The target is a DUF4287 domain-containing protein from the Bacteroidota/Chlorobiota group, and the sequence used here may be just one domain of it. The site is a mostly helical surface where hydrophobic side chains lie among lysines and acidic residues. The binder is a nanobody, numbered sequentially along its chain rather than by an antibody scheme. All structures, and all verdicts on whether binding rises, falls or holds, are computed rather than measured.

Target sequence: MSFQAYLDNIKAKTGKTPEDFQKLAEAKGLLEKGALKPTTKAGDIVQWLKEDFELGHGHAMAIYAWFKGKRE

Starting nanobody: EVQLVESGGGLVQPGGSLRLSCAASGFTISRYAFAWFRQAPGKEREGVSGIEVSSGSTYYADSVKGRFTISSDNAKNTVYLQMNSLRPEDTAVYYCARRVPGPRGWGDELYVSYWGKGTLVTVSS

Backbone model:
């Protein structure tokens, strides 16, 4: 599944863009000034997205990759 | 599967009362936050009231303060909105929403994780 297909599926399921998740992650203290904190691990993002949005591992990892700068 | 099902909407005269229910299934409400939103025809959806179930903290839009009361019942896995002294401007589709916990943005759709289907409330003579 392509990166964009993951993001499209996430939008279909949650109604949210990666930018929305970035704002939510900032509010939770997982990001600072648009970047992952050094203490924030991939597992933290995956667990958060699974618990709050019922996203599967692959979809949650796509959001994590977005936070790390992936766009394609 | 997470579901939120609203009920209790209907037609009521000005000054009347209704109680909306939001029955949750697929999860237990006790660790979550909820809000009621409403959307009148031609208007943007707006936050009406919110609750942090674990702490009991509640929030209200100024337009409904003193008239509406949000509550929850863990045994029934249900969130309620008691609406008193209803006015024609309260006419809207009312949506129950599960939201990400925290005091910031209780009425902001950004923090909503699941929406109910909505229930129509019409306040008219």
């Amino acid at each position: 599944m392509s990166f964009q297909a993951y993001l499209d599926n996430i939008k279909a399921k949650t109604g949210k863009t990666p930018e929305d998740f970035q704002k939510l992650a900032e509010a939770k203290g997982l990001l600072e000034k648009g970047a992952l904190k050094p203490t924030t691990k991939a597992g933290d993002i995956v667990q958060w997205l699974k618990e709050d949005f019922e996203l599967g591992h692959g979809h949650a990892m796509a959001i994590y990759a977005w936070f790390k700068g992936k766009r394609e | 599967e997470v579901q939120l099902v609203e009920s209790g909407g209907g037609l009521v005269q000005p000054g009347g009362s209704l109680r909306l229910s939001c029955a949750a299934s697929g999860f237990t409400i006790s660790r979550y936050a909820f809000a009621w939103f409403r959307q009148a025809p031609g208007k943007e959806r707006e936050g009406v009231s919110g609750i942090e179930v674990s702490s009991g903290s509640t929030y209200y839009a100024d337009s409904v303060k003193g008239r509406f009361t949000i509550s929850s019942d863990n045994a029934k896995n249900t969130v309620y909105l008691q609406m008193n002294s209803l006015r024609p401007e309260d006419t809207a589709v009312y949506y129950c929403a599960r939201r990400v916990p925290g005091p910031r943005g209780w009425g902001d759709e950004l923090y909503v994780s699941y929406w109910g289907k909505g229930t129509l409330v019409t306040v008219s003579s």

At the start, the nanobody binds mainly through CDR3. Its Leu110 and Tyr111 lie against target Leu24, its Val100 and Ser113 against target Phe53, and its Arg98 hydrogen-bonds to the backbone of target Asp52. Binder Tyr114 and framework Val2 meet target Glu54, while the backbone of binder Glu109, Leu110 and Val112 hydrogen-bonds to target Lys16. Each step mutates the running best, initially this design, and is compared with it.

Would R104E likely compromise the hold of the binder on the target? Yes, likely compromising it severely. Arg104, in CDR3, has no steady target contact, yet with glutamate there the complex cannot be placed with confidence. The contacts do not explain this, though reversing a charge might disturb the loop's shape or its electrostatic match to the target.

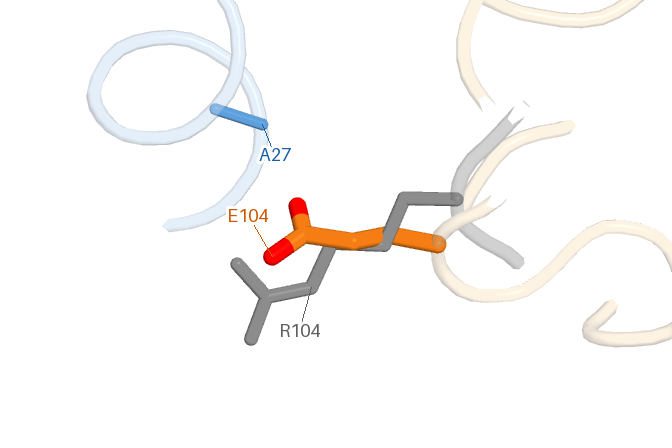
R104E near target Ala27, with the old side chain gray, the new one orange and target residues blue. In every panel, a dashed line is a polar contact in that particular model; the text goes by what most predictions agree on, which may be fewer bonds.

Up, down, or flat: predicted binding after S113K? Down, by a long way. The small Ser113 rests against target Phe53, and the lysine variant has no reliable bound arrangement. There is probably too little room beside that ring for a long, charged side chain, even with acidic residues nearby.

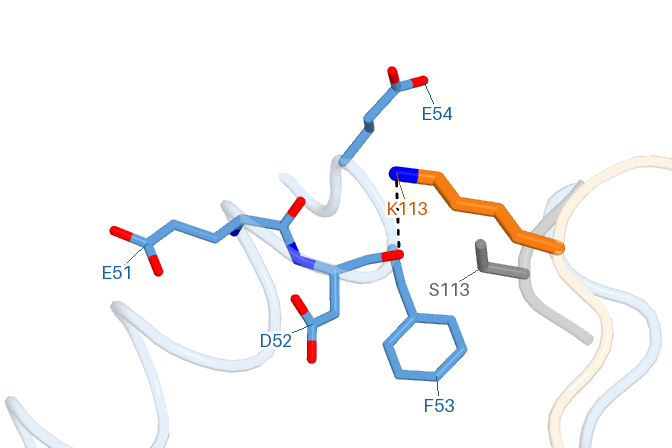
S113K with target Glu51, Asp52, Phe53 and Glu54.

Suppose someone swapped in E109S. Would that be an upgrade for binding? No, the prediction is more of a wash. Glu109 bonds to target Lys16 through its backbone, whereas serine only grazes that lysine, and binder Val2 also loses touch with target Glu54. Neither contact seems essential. The starting design remains the running best.

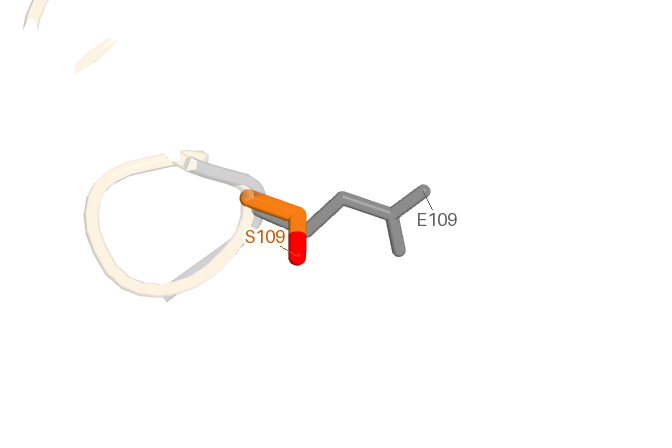
E109S, with no target residue near enough to draw.

Is the Y111R variant expected to bind the target worse? Yes, much worse. Tyr111 covers target Leu24, and with arginine no convincing complex emerges. A broad aromatic ring suits a leucine's hydrocarbon surface, while a flexible, positive side chain probably does not, especially in a lysine-rich region.

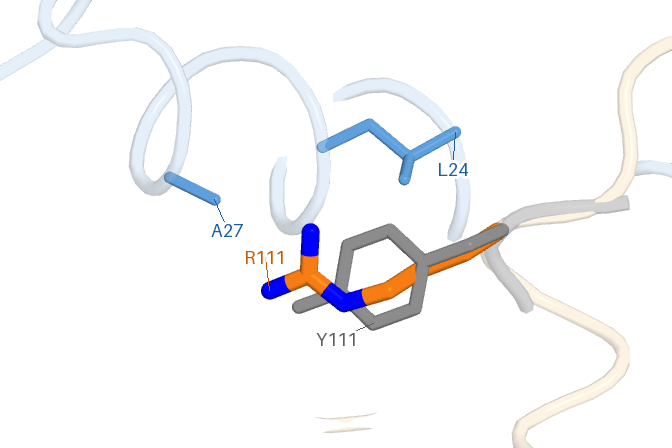
Y111R with target Leu24 and Ala27.

Is the E109M+V112T variant a poorer binder of the target than the running best? Yes, a far poorer one is predicted. Both original residues offer backbone hydrogen bonds to target Lys16, and the variant's position on the target becomes uncertain. Side chains can matter by holding a backbone in place. Since position 109 tolerates serine, the more polar threonine at 112 is a suspect, but the pair does not isolate it.

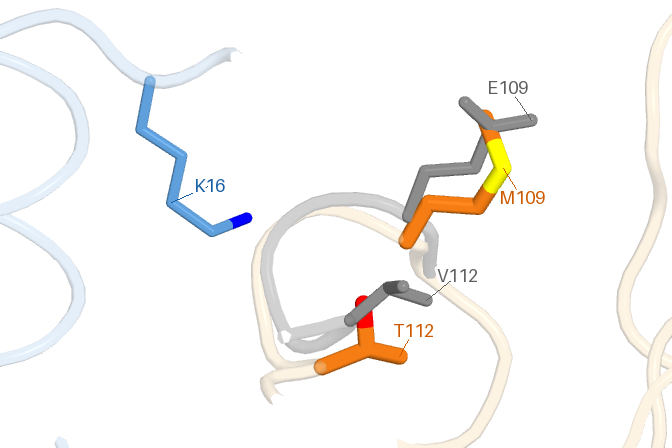
E109M+V112T with target Lys16.

Would L110N+Y111W likely compromise the binder's hold? Yes, likely by a wide margin. Besides its backbone bond to target Lys16, Leu110 nestles against target Asp20, Lys23 and Leu24, and Tyr111 shares that leucine. The variant finds no dependable docking. Asparagine removes hydrophobic surface and tryptophan adds bulk, so either could be responsible.

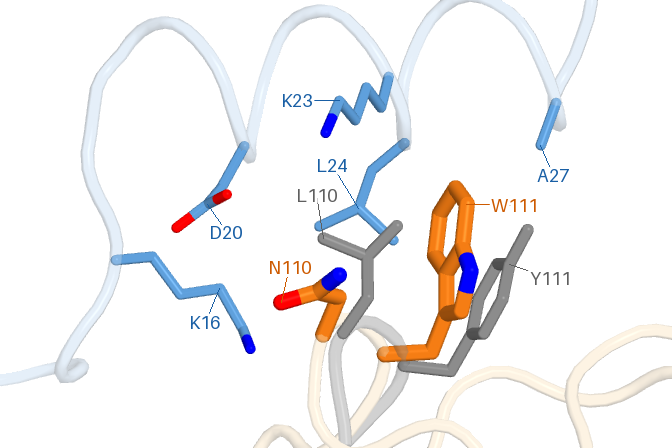
L110N+Y111W laid onto the earlier design's pose, with target Lys16, Asp20, Lys23, Leu24 and Ala27.

Up, down, or flat: predicted binding after P101N+Y114N? Up. Position 101 has no steady target contact before or after. Asn114 keeps a hydrogen bond to target Glu54 but gives up the tyrosine's packing. Elsewhere, binder Val2 gains a backbone hydrogen bond to target Glu54, and binder Pro103 settles against target Ala27. Removing a rigid proline may let CDR3 shift, though this step cannot divide the credit. Both mutations enter the running best.

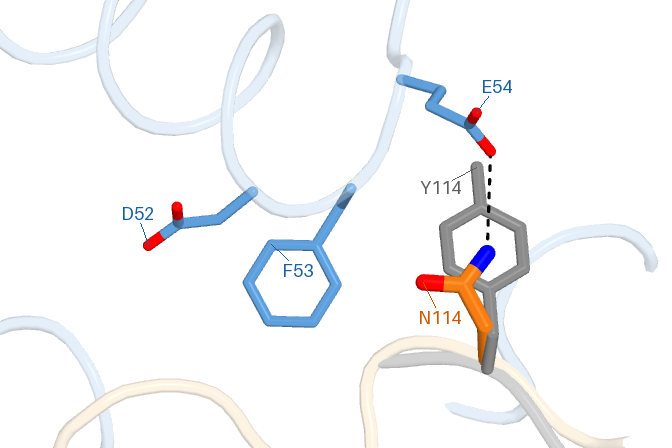
Y114N with target Asp52, Phe53 and Glu54.

Suppose someone swapped in N114Y. Would that be an upgrade? No, a predicted downgrade. Restoring tyrosine keeps the hydrogen bond to target Glu54 and brings back the packing, and binder Arg98 gains a salt bridge to the same glutamate. However, Val2 loses its backbone bond there. The contacts alone do not settle why the trade is unfavorable, but in this background asparagine is preferred, and it stays.

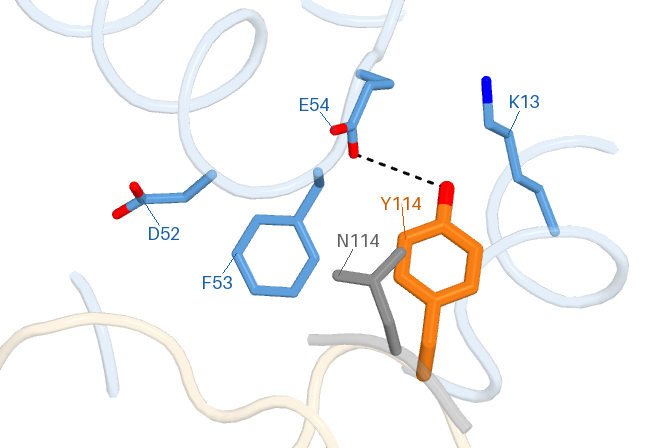
N114Y with target Lys13, Asp52, Phe53 and Glu54.

Is the V100M variant expected to bind worse? No, better. In the running best, Val100 touches target Asp52 and Phe53. Methionine keeps Phe53 and reaches across to target Leu24 and Lys28, while binder Tyr111 picks up target Ala27. A longer, unbranched hydrophobic side chain seems to fill space between the helices that valine leaves empty. V100M is carried forward.

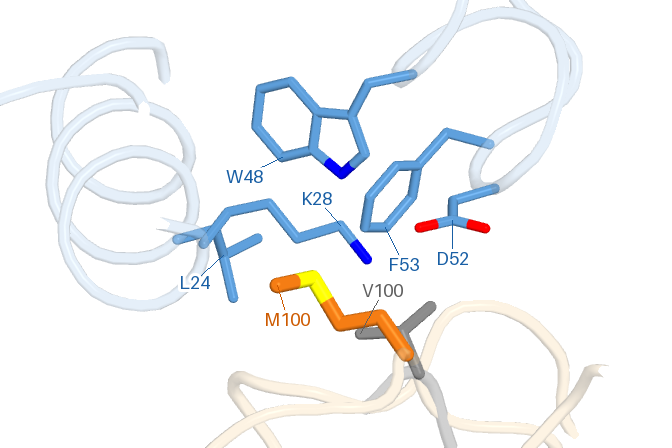
V100M with target Leu24, Lys28, Trp48, Asp52 and Phe53.

Is M100W+V112Q a poorer binder than the running best? Yes, far poorer by prediction. Met100 spans target Leu24, Lys28 and Phe53, and Val112 supplies a backbone bond to target Lys16. After the change, no trustworthy bound structure remains. Tryptophan may overfill the methionine's space, or polar glutamine may unsettle the loop; this step cannot tell them apart.

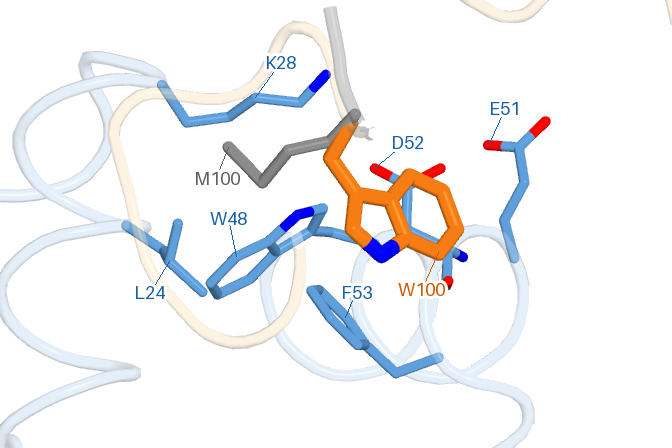
M100W laid onto the earlier design's pose, with target Leu24, Lys28, Trp48, Glu51, Asp52 and Phe53.

Would R31P likely compromise the hold on the target? Yes, likely weakening it. In the running best, Arg31 of CDR1 forms a salt bridge with target Glu51, whereas proline makes no lasting contact. Losing the charge pair is a plausible cause, and proline may also constrain CDR1.

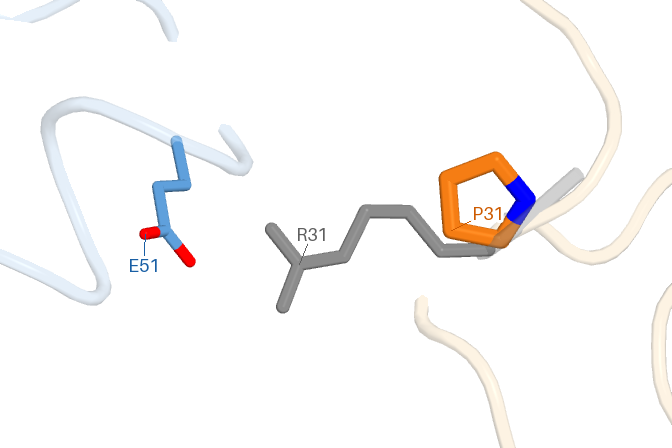
R31P with target Glu51.

Up, down, or flat: predicted binding after N101P? Sharply down. Neither residue touches the target steadily, but with proline back, binder Met100 loses target Phe53 and binder Tyr111 loses target Ala27. Position 101 therefore appears to act through loop shape, with proline's restricted backbone pulling other residues out of place.

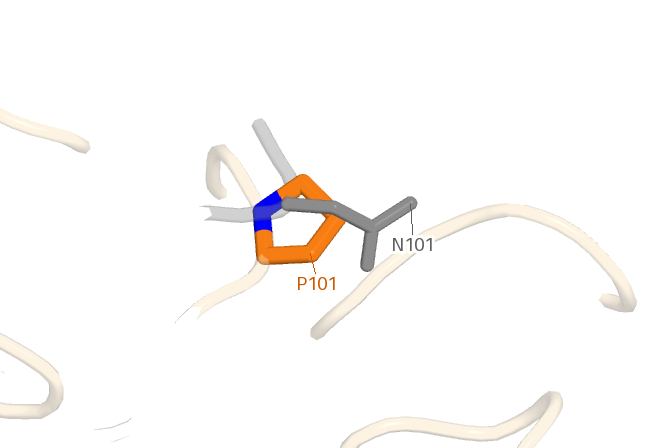
N101P, with no target residue within drawing range.

Suppose someone swapped in N101I+Y111L. Would that be an upgrade? No, a large predicted downgrade. Asn101 has no steady partner on the target, while Tyr111 lies on target Leu24 and Ala27, and the variant cannot be docked confidently. Branched isoleucine may restrict the loop, and leucine may fail to replace the ring's flat surface. Their separate effects are unknown.

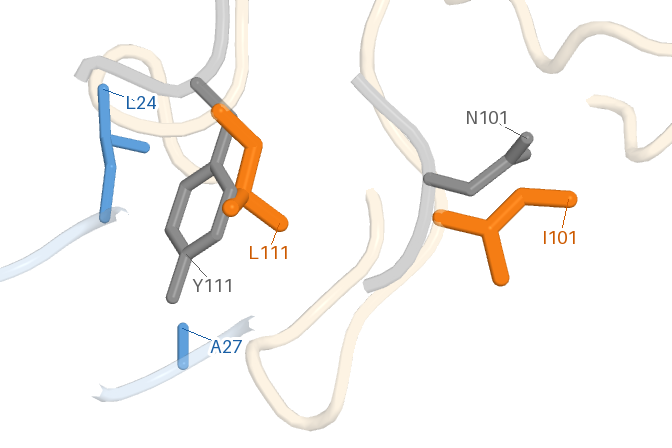
N101I+Y111L with target Leu24 and Ala27.

Is the Y32I+M100F variant expected to bind worse? Yes, much worse. Tyr32 of CDR1 only brushes target Glu51 and Asp52, while Met100 sits among target Leu24, Lys28 and Phe53. The variant yields no credible complex. A rigid ring may fit poorly where methionine can bend, but losing Tyr32 could also contribute.

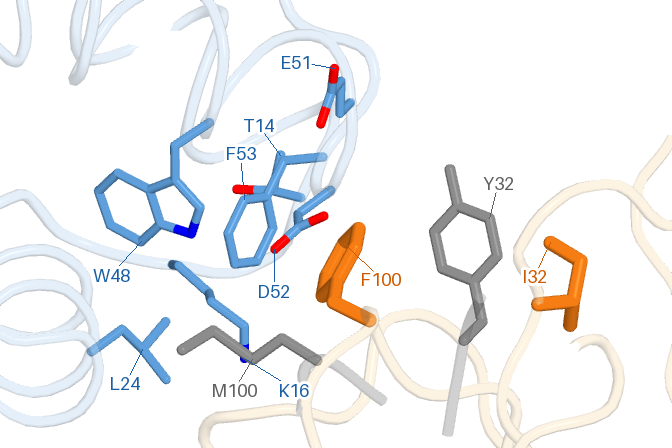
Y32I+M100F with target Lys16, Leu24, Trp48, Glu51, Asp52 and Phe53.

Is S113A+N114Y a poorer binder than the running best? No, it is predicted to be a better one. Alanine keeps the contact with target Phe53, offering the ring a small nonpolar surface. Asn114 by now only skims target Asp52 and Glu54, whereas tyrosine packs against Glu54 and hydrogen-bonds to both it and the backbone of Phe53. N114Y alone was unfavorable earlier, so Ala113 or Met100 may change how the ring sits, or alanine may supply the gain itself. Both mutations are kept.

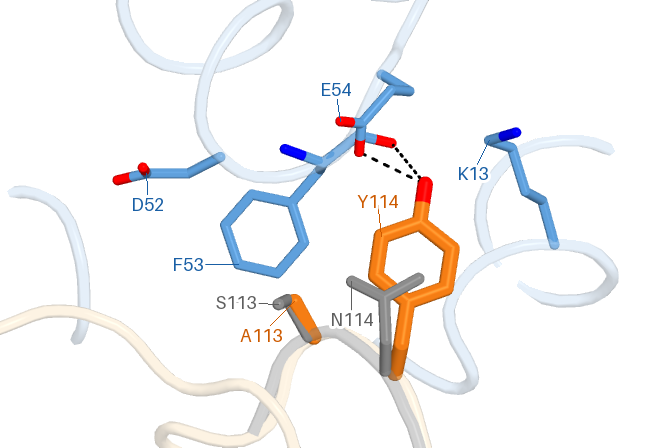
S113A+N114Y with target Lys13, Asp52, Phe53 and Glu54.

Would Y114R likely compromise the hold? Yes, likely loosening it. Arginine forms a salt bridge with target Glu54, but gives up tyrosine's packing there and its bond to the backbone of target Phe53. An exposed charge pair competes with water and apparently cannot repay those losses.

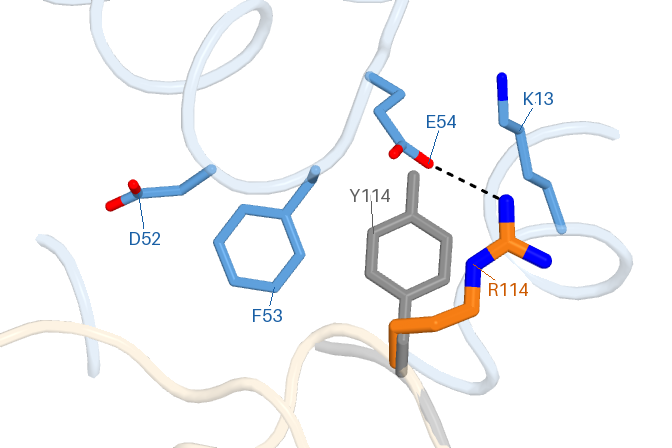
Y114R with target Lys13, Asp52, Phe53 and Glu54.

Up, down, or flat: predicted binding after G102L? Up. Gly102 makes no steady contact, while leucine reaches target Ala27, whose small methyl group leaves room for a hydrophobic partner. Replacing glycine may also steady the loop. Binder Glu109 loses its backbone bond to target Lys16, which again seems dispensable. G102L joins the running best.

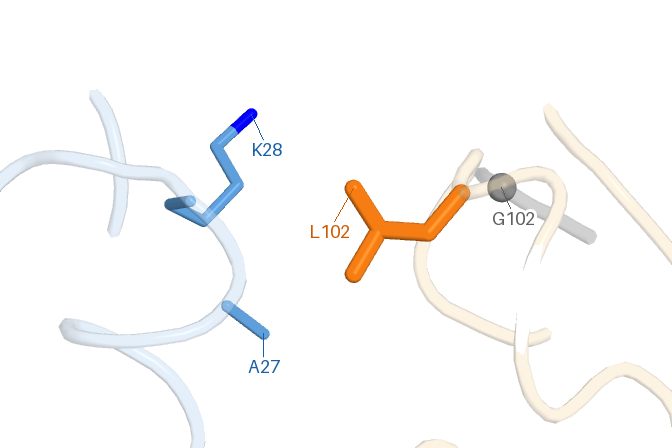
G102L with target Ala27 and Lys28.

Suppose someone swapped in M100W alone. Would that be an upgrade? No, a steep predicted downgrade. Met100 is now enclosed by target Leu24, Lys28, Trp48, Asp52 and Phe53, and with tryptophan the binder has no well-defined place on the target. This time the mutation is isolated, which suggests that the pocket accepts a slender chain but not a bulky double ring.

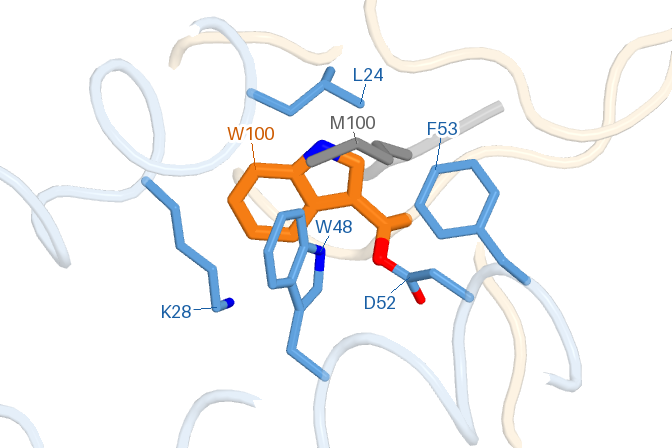
M100W with target Leu24, Lys28, Trp48, Asp52 and Phe53.

Is the L110I variant expected to bind worse? No, about equally. Isoleucine keeps the backbone bond to target Lys16 and the packing on target Leu24, while letting go of target Asp20 and Lys23. The retained contacts are probably the ones that matter most. With no gain, Leu110 stays.

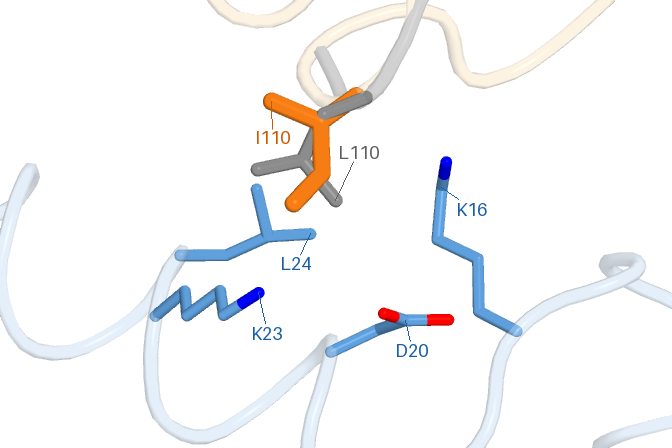
L110I with target Lys16, Asp20, Lys23 and Leu24.

The best design overall carries V100M+P101N+G102L+S113A, with position 114 back at its original tyrosine. It is predicted to bind far better than the start, with a confidently modelled interface.

Final nanobody: EVQLVESGGGLVQPGGSLRLSCAASGFTISRYAFAWFRQAPGKEREGVSGIEVSSGSTYYADSVKGRFTISSDNAKNTVYLQMNSLRPEDTAVYYCARRMNLPRGWGDELYVAYWGKGTLVTVSS

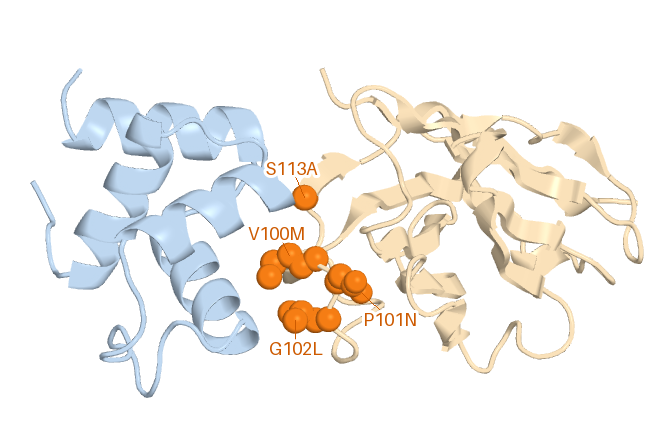
The final complex, with the target pale blue, the binder pale orange and side chains that differ from the start as orange spheres.

The predictions favor a binder whose CDR3 covers the target's Leu24, Ala27 and Phe53 with well-fitted hydrophobic side chains. That means flexible methionine at 100, leucine at 102, leucine or isoleucine at 110, tyrosine at 111 and a small residue such as alanine at 113. The backbone at 110 and 112 should stay available to target Lys16, and asparagine at 101 appears to support the loop shape.

At the target's acidic edge, the predictions favor keeping binder Arg31 for Glu51. In the final model, binder Tyr32 also bonds to the backbone of target Glu51, and binder Arg98 to the backbone of target Asp52 and the charge of Glu54, though neither was tested alone. Position 114 depends on its surroundings, with tyrosine favored in the company of Met100 and Ala113.

The predictions argue against tryptophan at 100, proline at 31 or 101, glutamate at 104, and long positive side chains at 111, 113 or 114. Phenylalanine at 100 and polar residues at 110 or 112 also deserve caution, although they were tried only alongside other mutations.